Target, a Myb-like DNA-binding domain-containing protein from Melghirimyces algeriensis: MLSRPWRMEEDELLVKWVDRFRKMGMSRSETFEYIAEQLNRSAKACNERWNILRRSTHHYSGKKNDSSQKSRWKYMEEKLEANSQEIRQLIQENRRMREEMRFFEKMLLEEYQLLIRLLEQKQPKGRIHRL

Starting antibody Fv: VH: QVQLQQSDAELVKPGASVKISCKASGYDFTFDDIHWVKQKPEQGLEWIGYIFPFNDKTKYNEKFKGKATLTADKSSSTAYMQLNSLTSEDSAVYFCKMFFFDYWGQGTTLTVSS VL: DIVMTQSQKFMSTSLGNRVSVTCKASQNIKSRLAWFQQKPGQSPKTLIYSASSRLSGVPDRFTGSGSGTDFTLTINNVQSEDLAEYFCQQYSSYPYTFGGGTKLEIK

Structure prediction before any mutation:
Amino acid sequence: MLSRPWRMEEDELLVKWVDRFRKMGMSRSETFEYIAEQLNRSAKACNERWNILRRSTHHYSGKKNDSSQKSRWKYMEEKLEANSQEIRQLIQENRRMREEMRFFEKMLLEEYQLLIRLLEQKQPKGRIHRL
Amino acid sequence: QVQLQQSDAELVKPGASVKISCKASGYDFTFDDIHWVKQKPEQGLEWIGYIFPFNDKTKYNEKFKGKATLTADKSSSTAYMQLNSLTSEDSAVYFCKMFFFDYWGQGTTLTVSS
Amino acid sequence: DIVMTQSQKFMSTSLGNRVSVTCKASQNIKSRLAWFQQKPGQSPKTLIYSASSRLSGVPDRFTGSGSGTDFTLTINNVQSEDLAEYFCQQYSSYPYTFGGGTKLEIK
């Protein structure tokens, strides 16, 4: 059975809790087991999603949080900027995918119109309803 | 500052129901479990269950199924525990708490007078 | 249900001494254990989670140790404000359960 899509709120929770439990000395297996229980997901799914989020924002998985106030603010600013950049990239990919779909739609319409013209040549009295 | 503020003490008659509130502030209410704990005078603590406001997931101690109902109102950042069919055995102090943190509510004393 | 046993209900000590509060689980709970402190008339206070991880703001004279079934809360250099009851709790499996508590007295 395919897992349900991850929501932005679930991603935010995952990142927050992994970081929190790491600071508390909890093992990775215990961390993902707990998160999985709370989100009604498998520990494997949580681990896989964490790795995805880690790769798309270079600062979430490998960066240690500093206990100083200045370091905390800098970390939060970097996290917000990384998320903003990811959102912009996804918007651009969505636009690109839509343009590719429009291109293929245009090609299919042109093929359909060609077929209609071919059918009209074979039916000298009839017309096929055009779309 | 994180705070869990519980409703005032209750004095109720046997057979009634009561709804104890736990208002959270100073953090994102949806991102942490709220656990409920019962303590009778001079006795140990009993875990009732939790609610996770993020998705309204609940888990109950079997001893309290049918007795306790846990709910959460995200708009007011408040968790609730309703206790039904009250008896003198339900007289206790009830705490709400966040699971991994040093944030306990101040306790709500419930007295069920016979 | 996992039974958590604190075999000593009362302990008495002097200021500056070391005291150890024990907690035994009826089955393996790995390190999924927390310690709480409760002073008379107050809410409990969480000291330790994951058997040995001290919460921020808890004095370093409180240390937790153990795994599996046998756990210990050690209070070094006991202070007058440590007069309280101490509870363990497992969170390995539902229902979560507490130990019966150990009351610490200061002579």
């Amino acid at each position: 059975m395919l897992s349900r899509p991850w929501r932005m709120e679930e991603d935010e929770l995952l990142v927050k809790w992994v970081d929190r439990f790491r600071k508390m000395g909890m093992s990775r297996s215990e961390t993902f087991e707990y998160i999985a229980e709370q989100l009604n997901r498998s520990a494997k799914a949580c681990n896989e999603r964490w790795n995805i989020l880690r790769r798309s924002t270079h600062h979430y998985s490998g960066k240690k949080n500093d206990s100083s106030q200045k370091s905390r603010w800098k970390y939060m600013e970097e996290k917000l900027e990384a998320n903003s950049q990811e959102i912009r990239q996804l918007i651009q990919e969505n636009r690109r995918m839509r343009e590719e779909m429009r291109f293929f739609e245009k090609m299919l319409l042109e093929e359909y119109q060609l077929l209609i013209r071919l059918l009209e040549q074979k039916q000298p009295k009839g017309r096929i309803h055009r779309l | 500052q994180v705070q869990l503020q519980q409703s005032d003490a209750e004095l109720v008659k046997p057979g009634a129901s009561v709804k104890i509130s736990c208002k959270a502030s100073g953090y994102d209410f949806t991102f942490d479990d709220i656990h409920w704990v019962k303590q009778k005078p001079e006795q140990g603590l009993e875990w009732i269950g939790y609610i996770f406001p993020f998705n309204d997931k609940t888990k109950y101690n079997e001893k309290f199924k049918g007795k306790a109902t846990l709910t959460a109102d995200k708009s007011s950042s408040t968790a609730y525990m309703q206790l039904n069919s009250l008896t003198s055995e339900d007289s206790a102090v009830y705490f709400c708490k966040m699971f991994f943190f040093d944030y306990w509510g101040q306790g709500t004393t419930l007295t069920v007078s016979s | 249900d996992i039974v958590m046993t604190q075999s000593q209900k009362f302990m008495s000590t002097s200021l500056g001494n070391r005291v150890s509060v024990t907690c035994k689980a009826s089955q393996n709970i790995k390190s999924r254990l927390a310690w709480f402190q409760q002073k008379p008339g107050q809410s409990p206070k969480t000291l330790i989670y994951s058997a040995s991880s001290r919460l921020s703001g808890v004095p370093d004279r409180f240390t937790g140790s153990g795994s599996g079934t046998d756990f210990t809360l050690t209070i070094n250099n006991v202070q007058s404000e440590d007069l309280a009851e101490y509870f363990c709790q497992q969170y390995s499996s539902y229902p979560y359960t507490f130990g019966g508590g150990t009351k610490l007295e200061i002579k």

The site is mostly helical. It offers nonpolar surface at Leu13, Trp17, Phe21, Met24, Met26 and Tyr34, positive charge at Lys16 and Arg20, and a polar stretch through Glu30, Glu33, Glu37, Gln38 and Asn40. All structures and binding outcomes here come from a prediction model, and none is measured in an assay.

Binder residues carry VH or VL and are numbered sequentially along each chain; all others are the target's. Each variant is compared with its parent, the best design so far.

Q: What happens with VH F54L and K57H, both in CDR-H2?

A: The variant is far less likely to bind, by the model. In the parent, VH Phe54 lies against Glu9, Glu10, Leu13 and Leu39, while VH Lys57 hydrogen-bonds to Asn40 and the Glu37 backbone. Leucine offers less surface and histidine less reach, but the model cannot place this variant reliably, so the cause is uncertain.

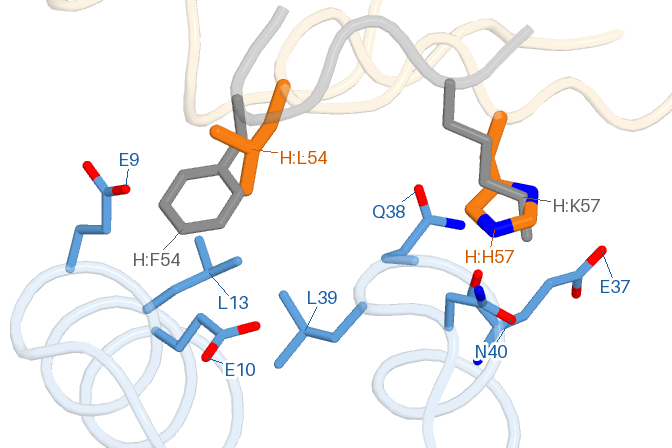
VH F54L and K57H near target Leu13, Glu37, Leu39 and Asn40, with old side chains gray, new ones orange and target residues blue. Here and below, any dashes link polar atoms that lie close in one sampled model; a bond that most other predictions lack is treated as absent in the text.

Q: What about VH F31Y and D33P in CDR-H1, with F101E in CDR-H3?

A: These are expected to enhance affinity, and the variant becomes the parent. VH Tyr31 keeps the contact with Leu13 and adds a hydrogen bond to Glu12. VH Pro33 rests against Trp17, giving up the aspartate's hydrogen bonds to Tyr34 and Gln38. VH Glu101 trades nonpolar contact with Arg20 and Met24 for a salt bridge to Arg20. An acid suits that neighbor, though no single replacement can take the credit.

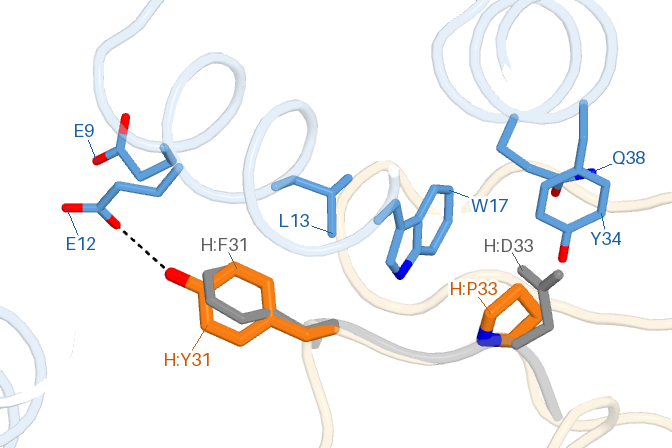
VH F31Y and D33P near target Glu12, Leu13, Trp17 and Tyr34, with the old binder overlaid on the new pose.

Q: Suppose VL R32L and S50L put leucines into CDR-L1 and CDR-L2?

A: Binding becomes less likely, by the model. VL Arg32 forms salt bridges with Glu30 and Glu33, whereas leucine only grazes Glu30. VL Leu50 meets Gly25, where serine just brushed Met24. Lost charge pairing may contribute, but the binder also docks differently.

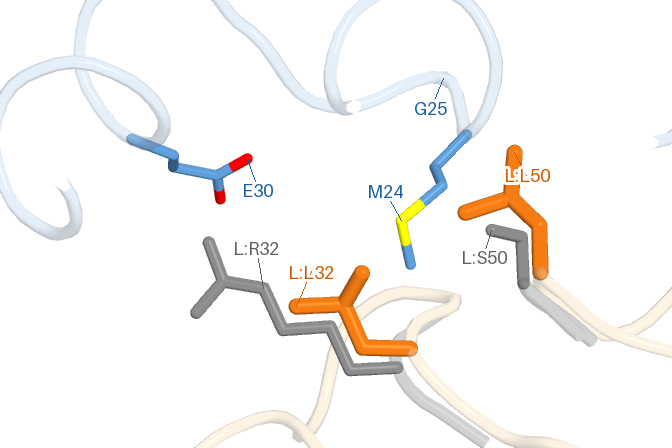
VL R32L and S50L near target Met24, Gly25 and Glu30, with the old binder overlaid on the new pose.

Q: How do VH D32I and F100H fare together with VL S53R?

A: They are expected to reduce affinity. Isoleucine cannot keep the salt bridge from VH Asp32 to Arg20. In CDR-H3, VH His100 retains Met24 and Met26 but loses the phenylalanine's aromatic partners, Phe21 and Tyr34. VL Arg53 hydrogen-bonds to the backbone of Gly25 instead of Met24, and the pose moves. Either VH loss could plausibly matter.

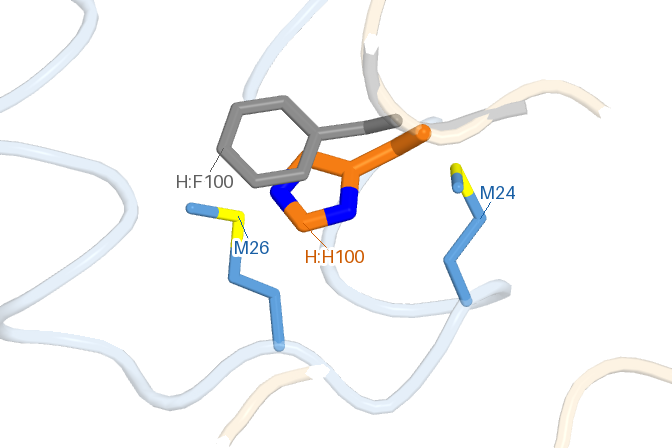
VH F100H beside target Met24 and Met26, with the old binder overlaid on the new pose.

Q: And VH Y50H alone, in CDR-H2?

A: By the model, this variant is less likely to bind. VH Tyr50 lies against Gln38 and hydrogen-bonds to it; the shorter histidine finds no lasting partner. The binder shifts, parting VH Asp32 from Arg20 and VH Phe100 from Tyr34, so the cost may extend beyond the replaced residue.

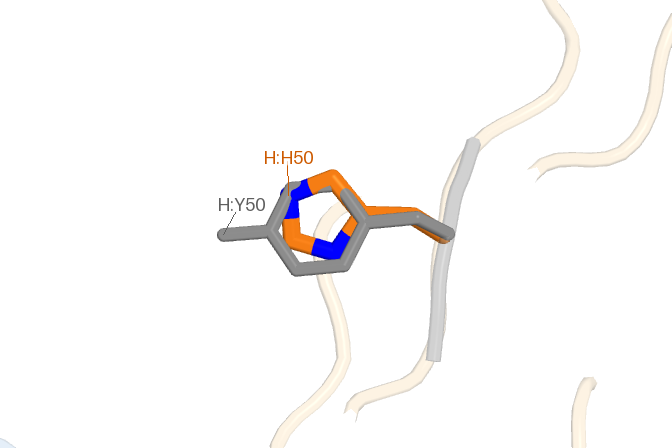
VH Y50H, with the old binder overlaid on the new pose and no target residue near enough to draw.

Q: What if VH Y50G is combined with VL R32E?

A: Expected affinity is about unchanged, and the parent stays. Glycine loses Gln38, while VL Glu32 touches Met26 and brings its negative charge close to Glu30. Both losing a hydrogen bond and pairing like charges look costly. In a shifted pose, VH Phe99 reaches Phe21 and VH Phe100 reaches Trp17, which may compensate, but the contacts do not fully explain the result.

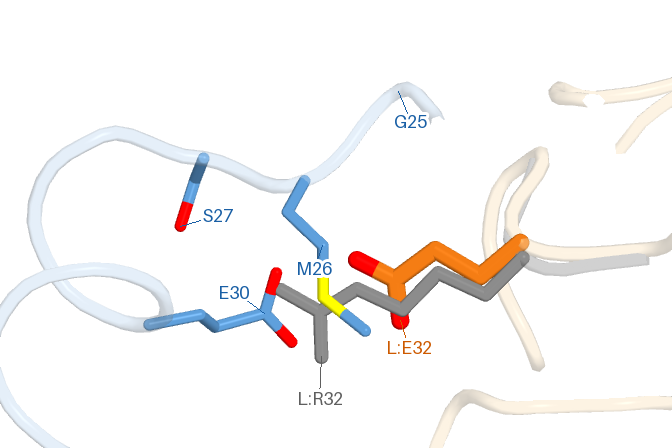
VL R32E near target Met26 and Glu30, with the old binder overlaid on the new pose.

Q: Where do VH K57N, VH F100V and VL R32Y lead?

A: To a variant less likely to bind, by the model. VH Asn57 keeps a hydrogen bond to Asn40 and switches from the backbone of Glu37 to that of Gln38. VL Tyr32 exchanges salt bridges for a hydrogen bond to Glu30 and contact with Met26. VH Val100 merely skims Met24, leaving the patch around Phe21, Met26 and Tyr34. Valine may be too small, although the other replacements and a shifted pose cloud that reading.

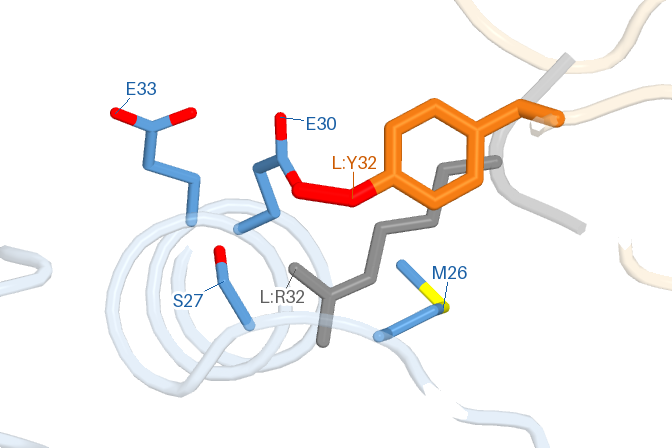
VL R32Y near target Met26, Glu30 and Glu33.

Q: What follows from VH D32L, F54K and N55V?

A: They are expected to reduce affinity sharply. VH Leu32 touches Trp17 but forfeits the Arg20 salt bridge. VH Lys54 gains one with Glu12, yet loses the ring's contact with Glu10 and Leu39. VH Val55 lacks the amide that hydrogen-bonds to the Gln38 backbone. The pose shifts, and the new charge pair apparently cannot offset the losses.

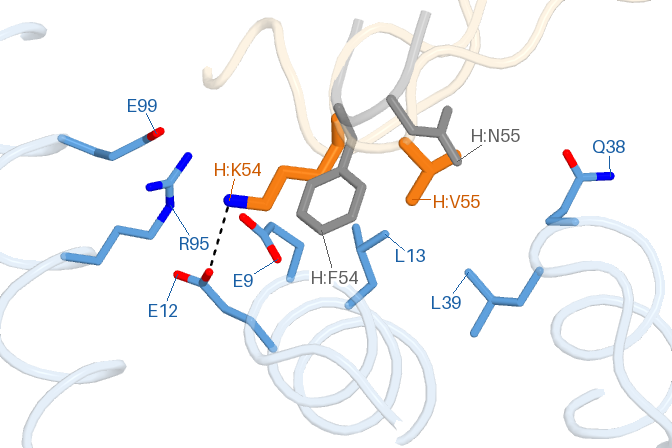
VH F54K and N55V near target Glu12, Leu13, Gln38 and Leu39, with the old binder overlaid on the new pose.

Q: What does VH F99T do in CDR-H3?

A: It is expected to enhance affinity and is carried into the new parent. VH Phe99 has no persistent partner in the old parent, whereas threonine nestles against Tyr34 and hydrogen-bonds to it. A small side chain with a hydroxyl seems to fit here better than a bulky ring, even though the salt bridge from VL Arg32 to Glu30 disappears.

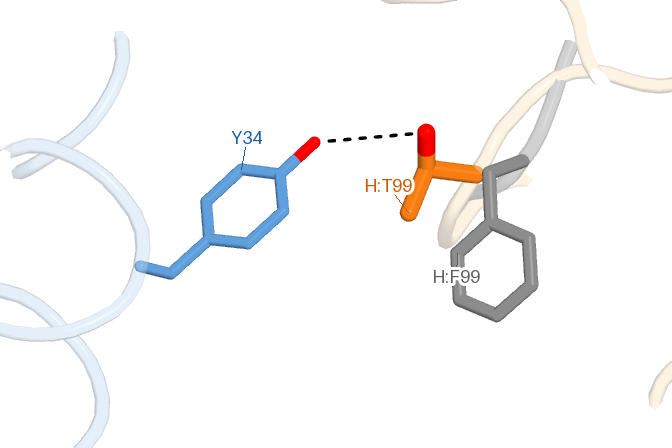
VH F99T beside target Tyr34.

Q: How about VH Y31Q with the framework replacement VL Y49F?

A: This pair makes binding more likely, by the model, and both pass into the parent. VH Gln31 keeps the backbone hydrogen bond to Trp17 but sheds the tyrosine's contacts with Leu13, Lys16, Trp17 and Arg20. VL Phe49 adds Met26 to the existing contact with Met24. A ring without a hydroxyl plausibly suits these methionines, but the two effects cannot be separated.

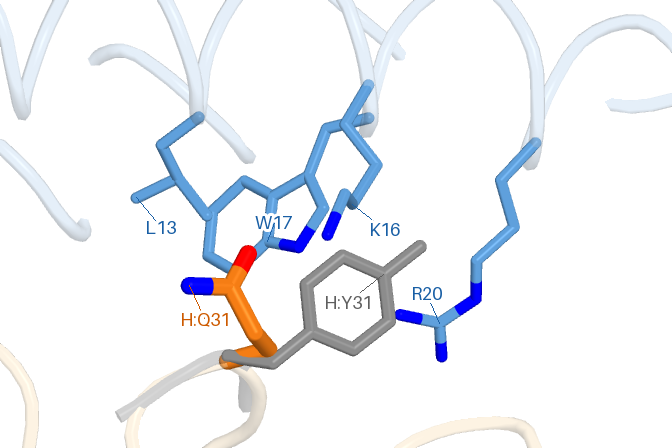
VH Y31Q near target Leu13, Lys16, Trp17 and Arg20.

Q: What is the effect of VH D32L by itself?

A: It is expected to reduce affinity. Leucine still touches Arg20 but cannot form the aspartate's salt bridge. With no other contact changing, this points to the value of the negative charge.

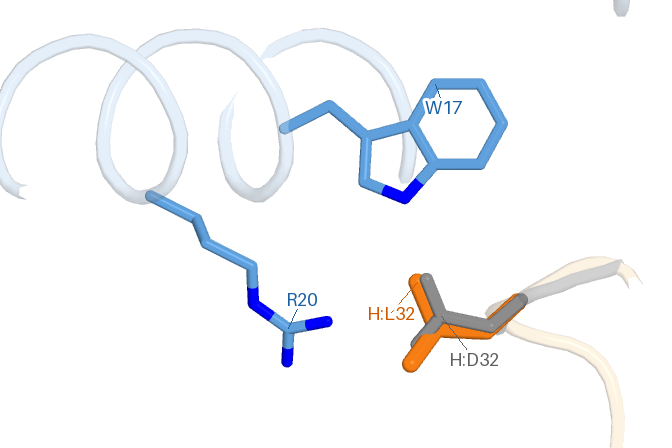
VH D32L near target Trp17 and Arg20.

Q: Suppose VH Q31Y comes with VH F100P?

A: The model makes binding much less likely. VH Tyr31 regains Leu13 and keeps the backbone bond to Trp17. VH Pro100 touches Arg20 and Phe21 but loses the phenylalanine's hold on Met26 and Tyr34, and VH Thr99 no longer nestles against Tyr34. Proline may distort CDR-H3, though this variant cannot apportion the loss.

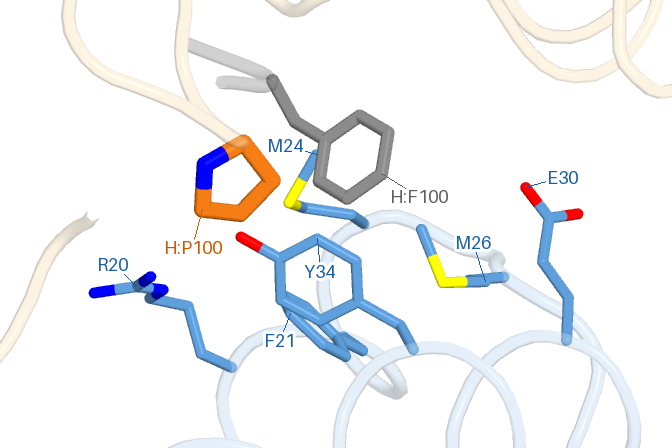
VH F100P near target Arg20, Phe21, Met26 and Tyr34.

Q: And VH D32L and F100P with VL K30R?

A: The combination is expected to reduce affinity. VL Arg30, in CDR-L1, forms a salt bridge with Glu33, which lysine hardly reached, but VH Leu32 loses the one with Arg20. This time VH Pro100 retains Phe21, Met26 and Tyr34 and adds Met24, while VH Thr99 again loses its snug fit against Tyr34. Touching the same residues may not equal covering them with an aromatic ring.

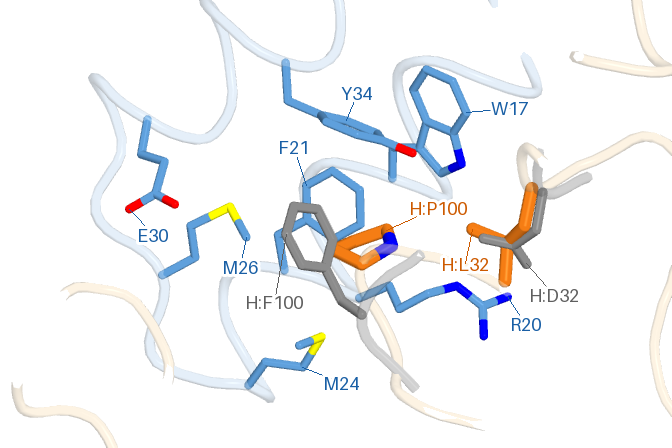
VH F100P and D32L near target Trp17, Arg20, Phe21 and Tyr34.

Q: What does VH F100P do alone?

A: It leaves the design less likely to bind, by the model. Proline meets Arg20, Phe21 and Met24 but gives up Met26 and Tyr34. As in the other VH Pro100 variants, VH Thr99 loses its close fit against Tyr34, suggesting that the phenylalanine both covers the patch and helps position its neighbor.

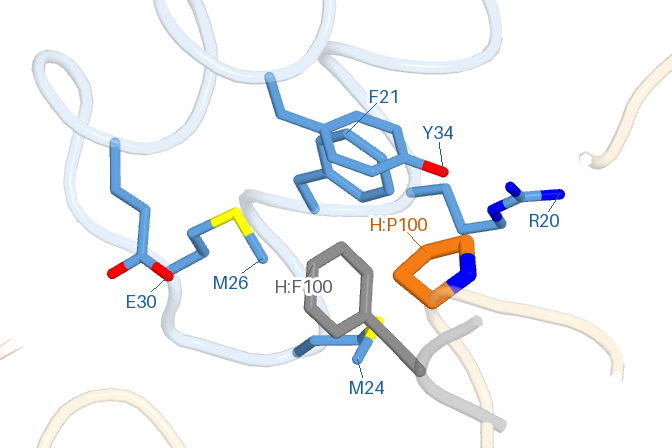
VH F100P among target Arg20, Phe21, Met24, Met26 and Tyr34.

Q: What comes of VH P33H with VH Y50V?

A: A large reduction in affinity is expected. VH His33 presses against Trp17 and Tyr34, which proline only brushes, and hydrogen-bonds to Tyr34. VH Val50 loses the tyrosine's hold on Gln38, and the binder adopts another pose. Added bulk at VH 33 may contribute, since an earlier variant tolerates glycine at VH 50, though in a different background.

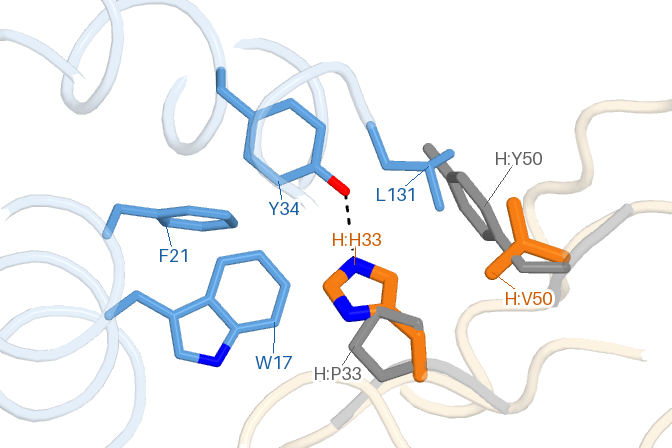
VH P33H and Y50V near target Trp17, Phe21 and Tyr34, with the old binder overlaid on the new pose.

Q: Does VL I29V, in CDR-L1, make a difference?

A: Expected affinity stays much the same, and the parent is kept. Neither side chain maintains contact with the target, so removing a methyl group probably leaves the interface undisturbed.

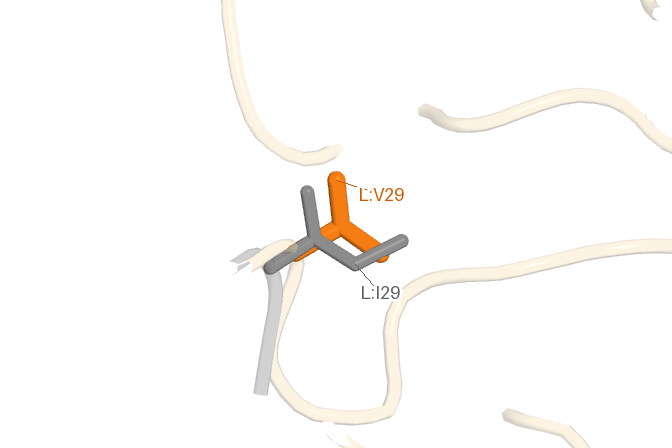
VL I29V, with no target residue near enough to draw.

Q: What about VH F52L, in CDR-H2?

A: Binding is less likely, by the model. VH Phe52 spans Leu13, Trp17 and Gln38, while leucine loses Leu13. VH Gln31 picks up that contact, but seemingly cannot substitute for the broad ring.

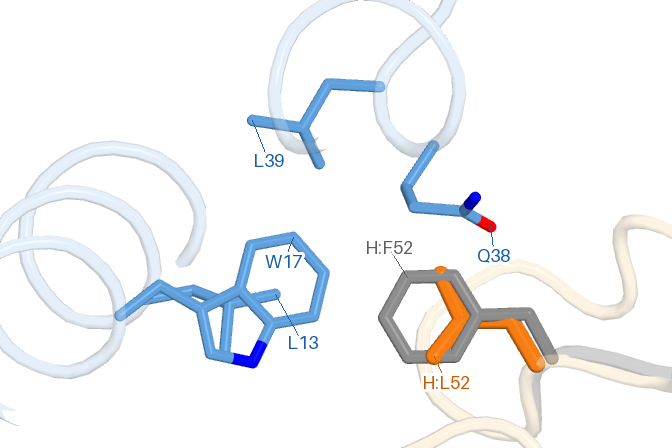
VH F52L near target Leu13, Trp17 and Gln38.

The best design overall carries VH F31Q, D33P, F99T and F101E, plus VL Y49F. By the model, it is far more likely to bind than the start, although confidence in its interface is only moderate.

Final design: VH: QVQLQQSDAELVKPGASVKISCKASGYDFTQDPIHWVKQKPEQGLEWIGYIFPFNDKTKYNEKFKGKATLTADKSSSTAYMQLNSLTSEDSAVYFCKMTFEDYWGQGTTLTVSS VL: DIVMTQSQKFMSTSLGNRVSVTCKASQNIKSRLAWFQQKPGQSPKTLIFSASSRLSGVPDRFTGSGSGTDFTLTINNVQSEDLAEYFCQQYSSYPYTFGGGTKLEIK

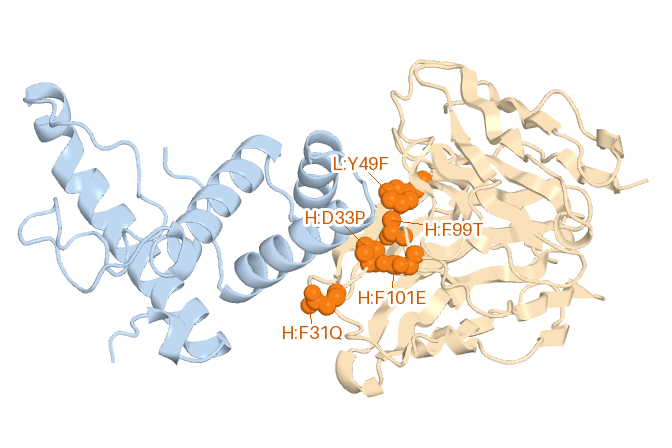
The final complex, with the target pale blue, the binder pale orange and side chains that differ from the start as orange spheres.

For this target, the predictions favor aromatic rings over the nonpolar surfaces: VH Phe52 across Leu13 and Trp17, and VH Phe100 across Phe21, Met26 and Tyr34. They also favor an acid at VH 32 facing Arg20 and a small hydroxyl-bearing residue at VH 99 beside Tyr34. VH Tyr50 is preferred to histidine against Gln38, though it is not indispensable.

Other preferences rest on combined replacements: VH Phe54 by Leu13 and Leu39, VH Glu101 at Arg20, VL Phe49 on Met24 and Met26, and polar VH Asn55 and Lys57 along Glu37 to Asn40. VH Gln31 and Pro33 belong to favored variants despite making little side-chain contact, and the evidence for a positive charge at VL 32 is mixed.

The predictions argue against a nonpolar residue at VH 32, leucine at VH 52 and proline at VH 100, and against counting on a new salt bridge to make up for established contacts lost elsewhere.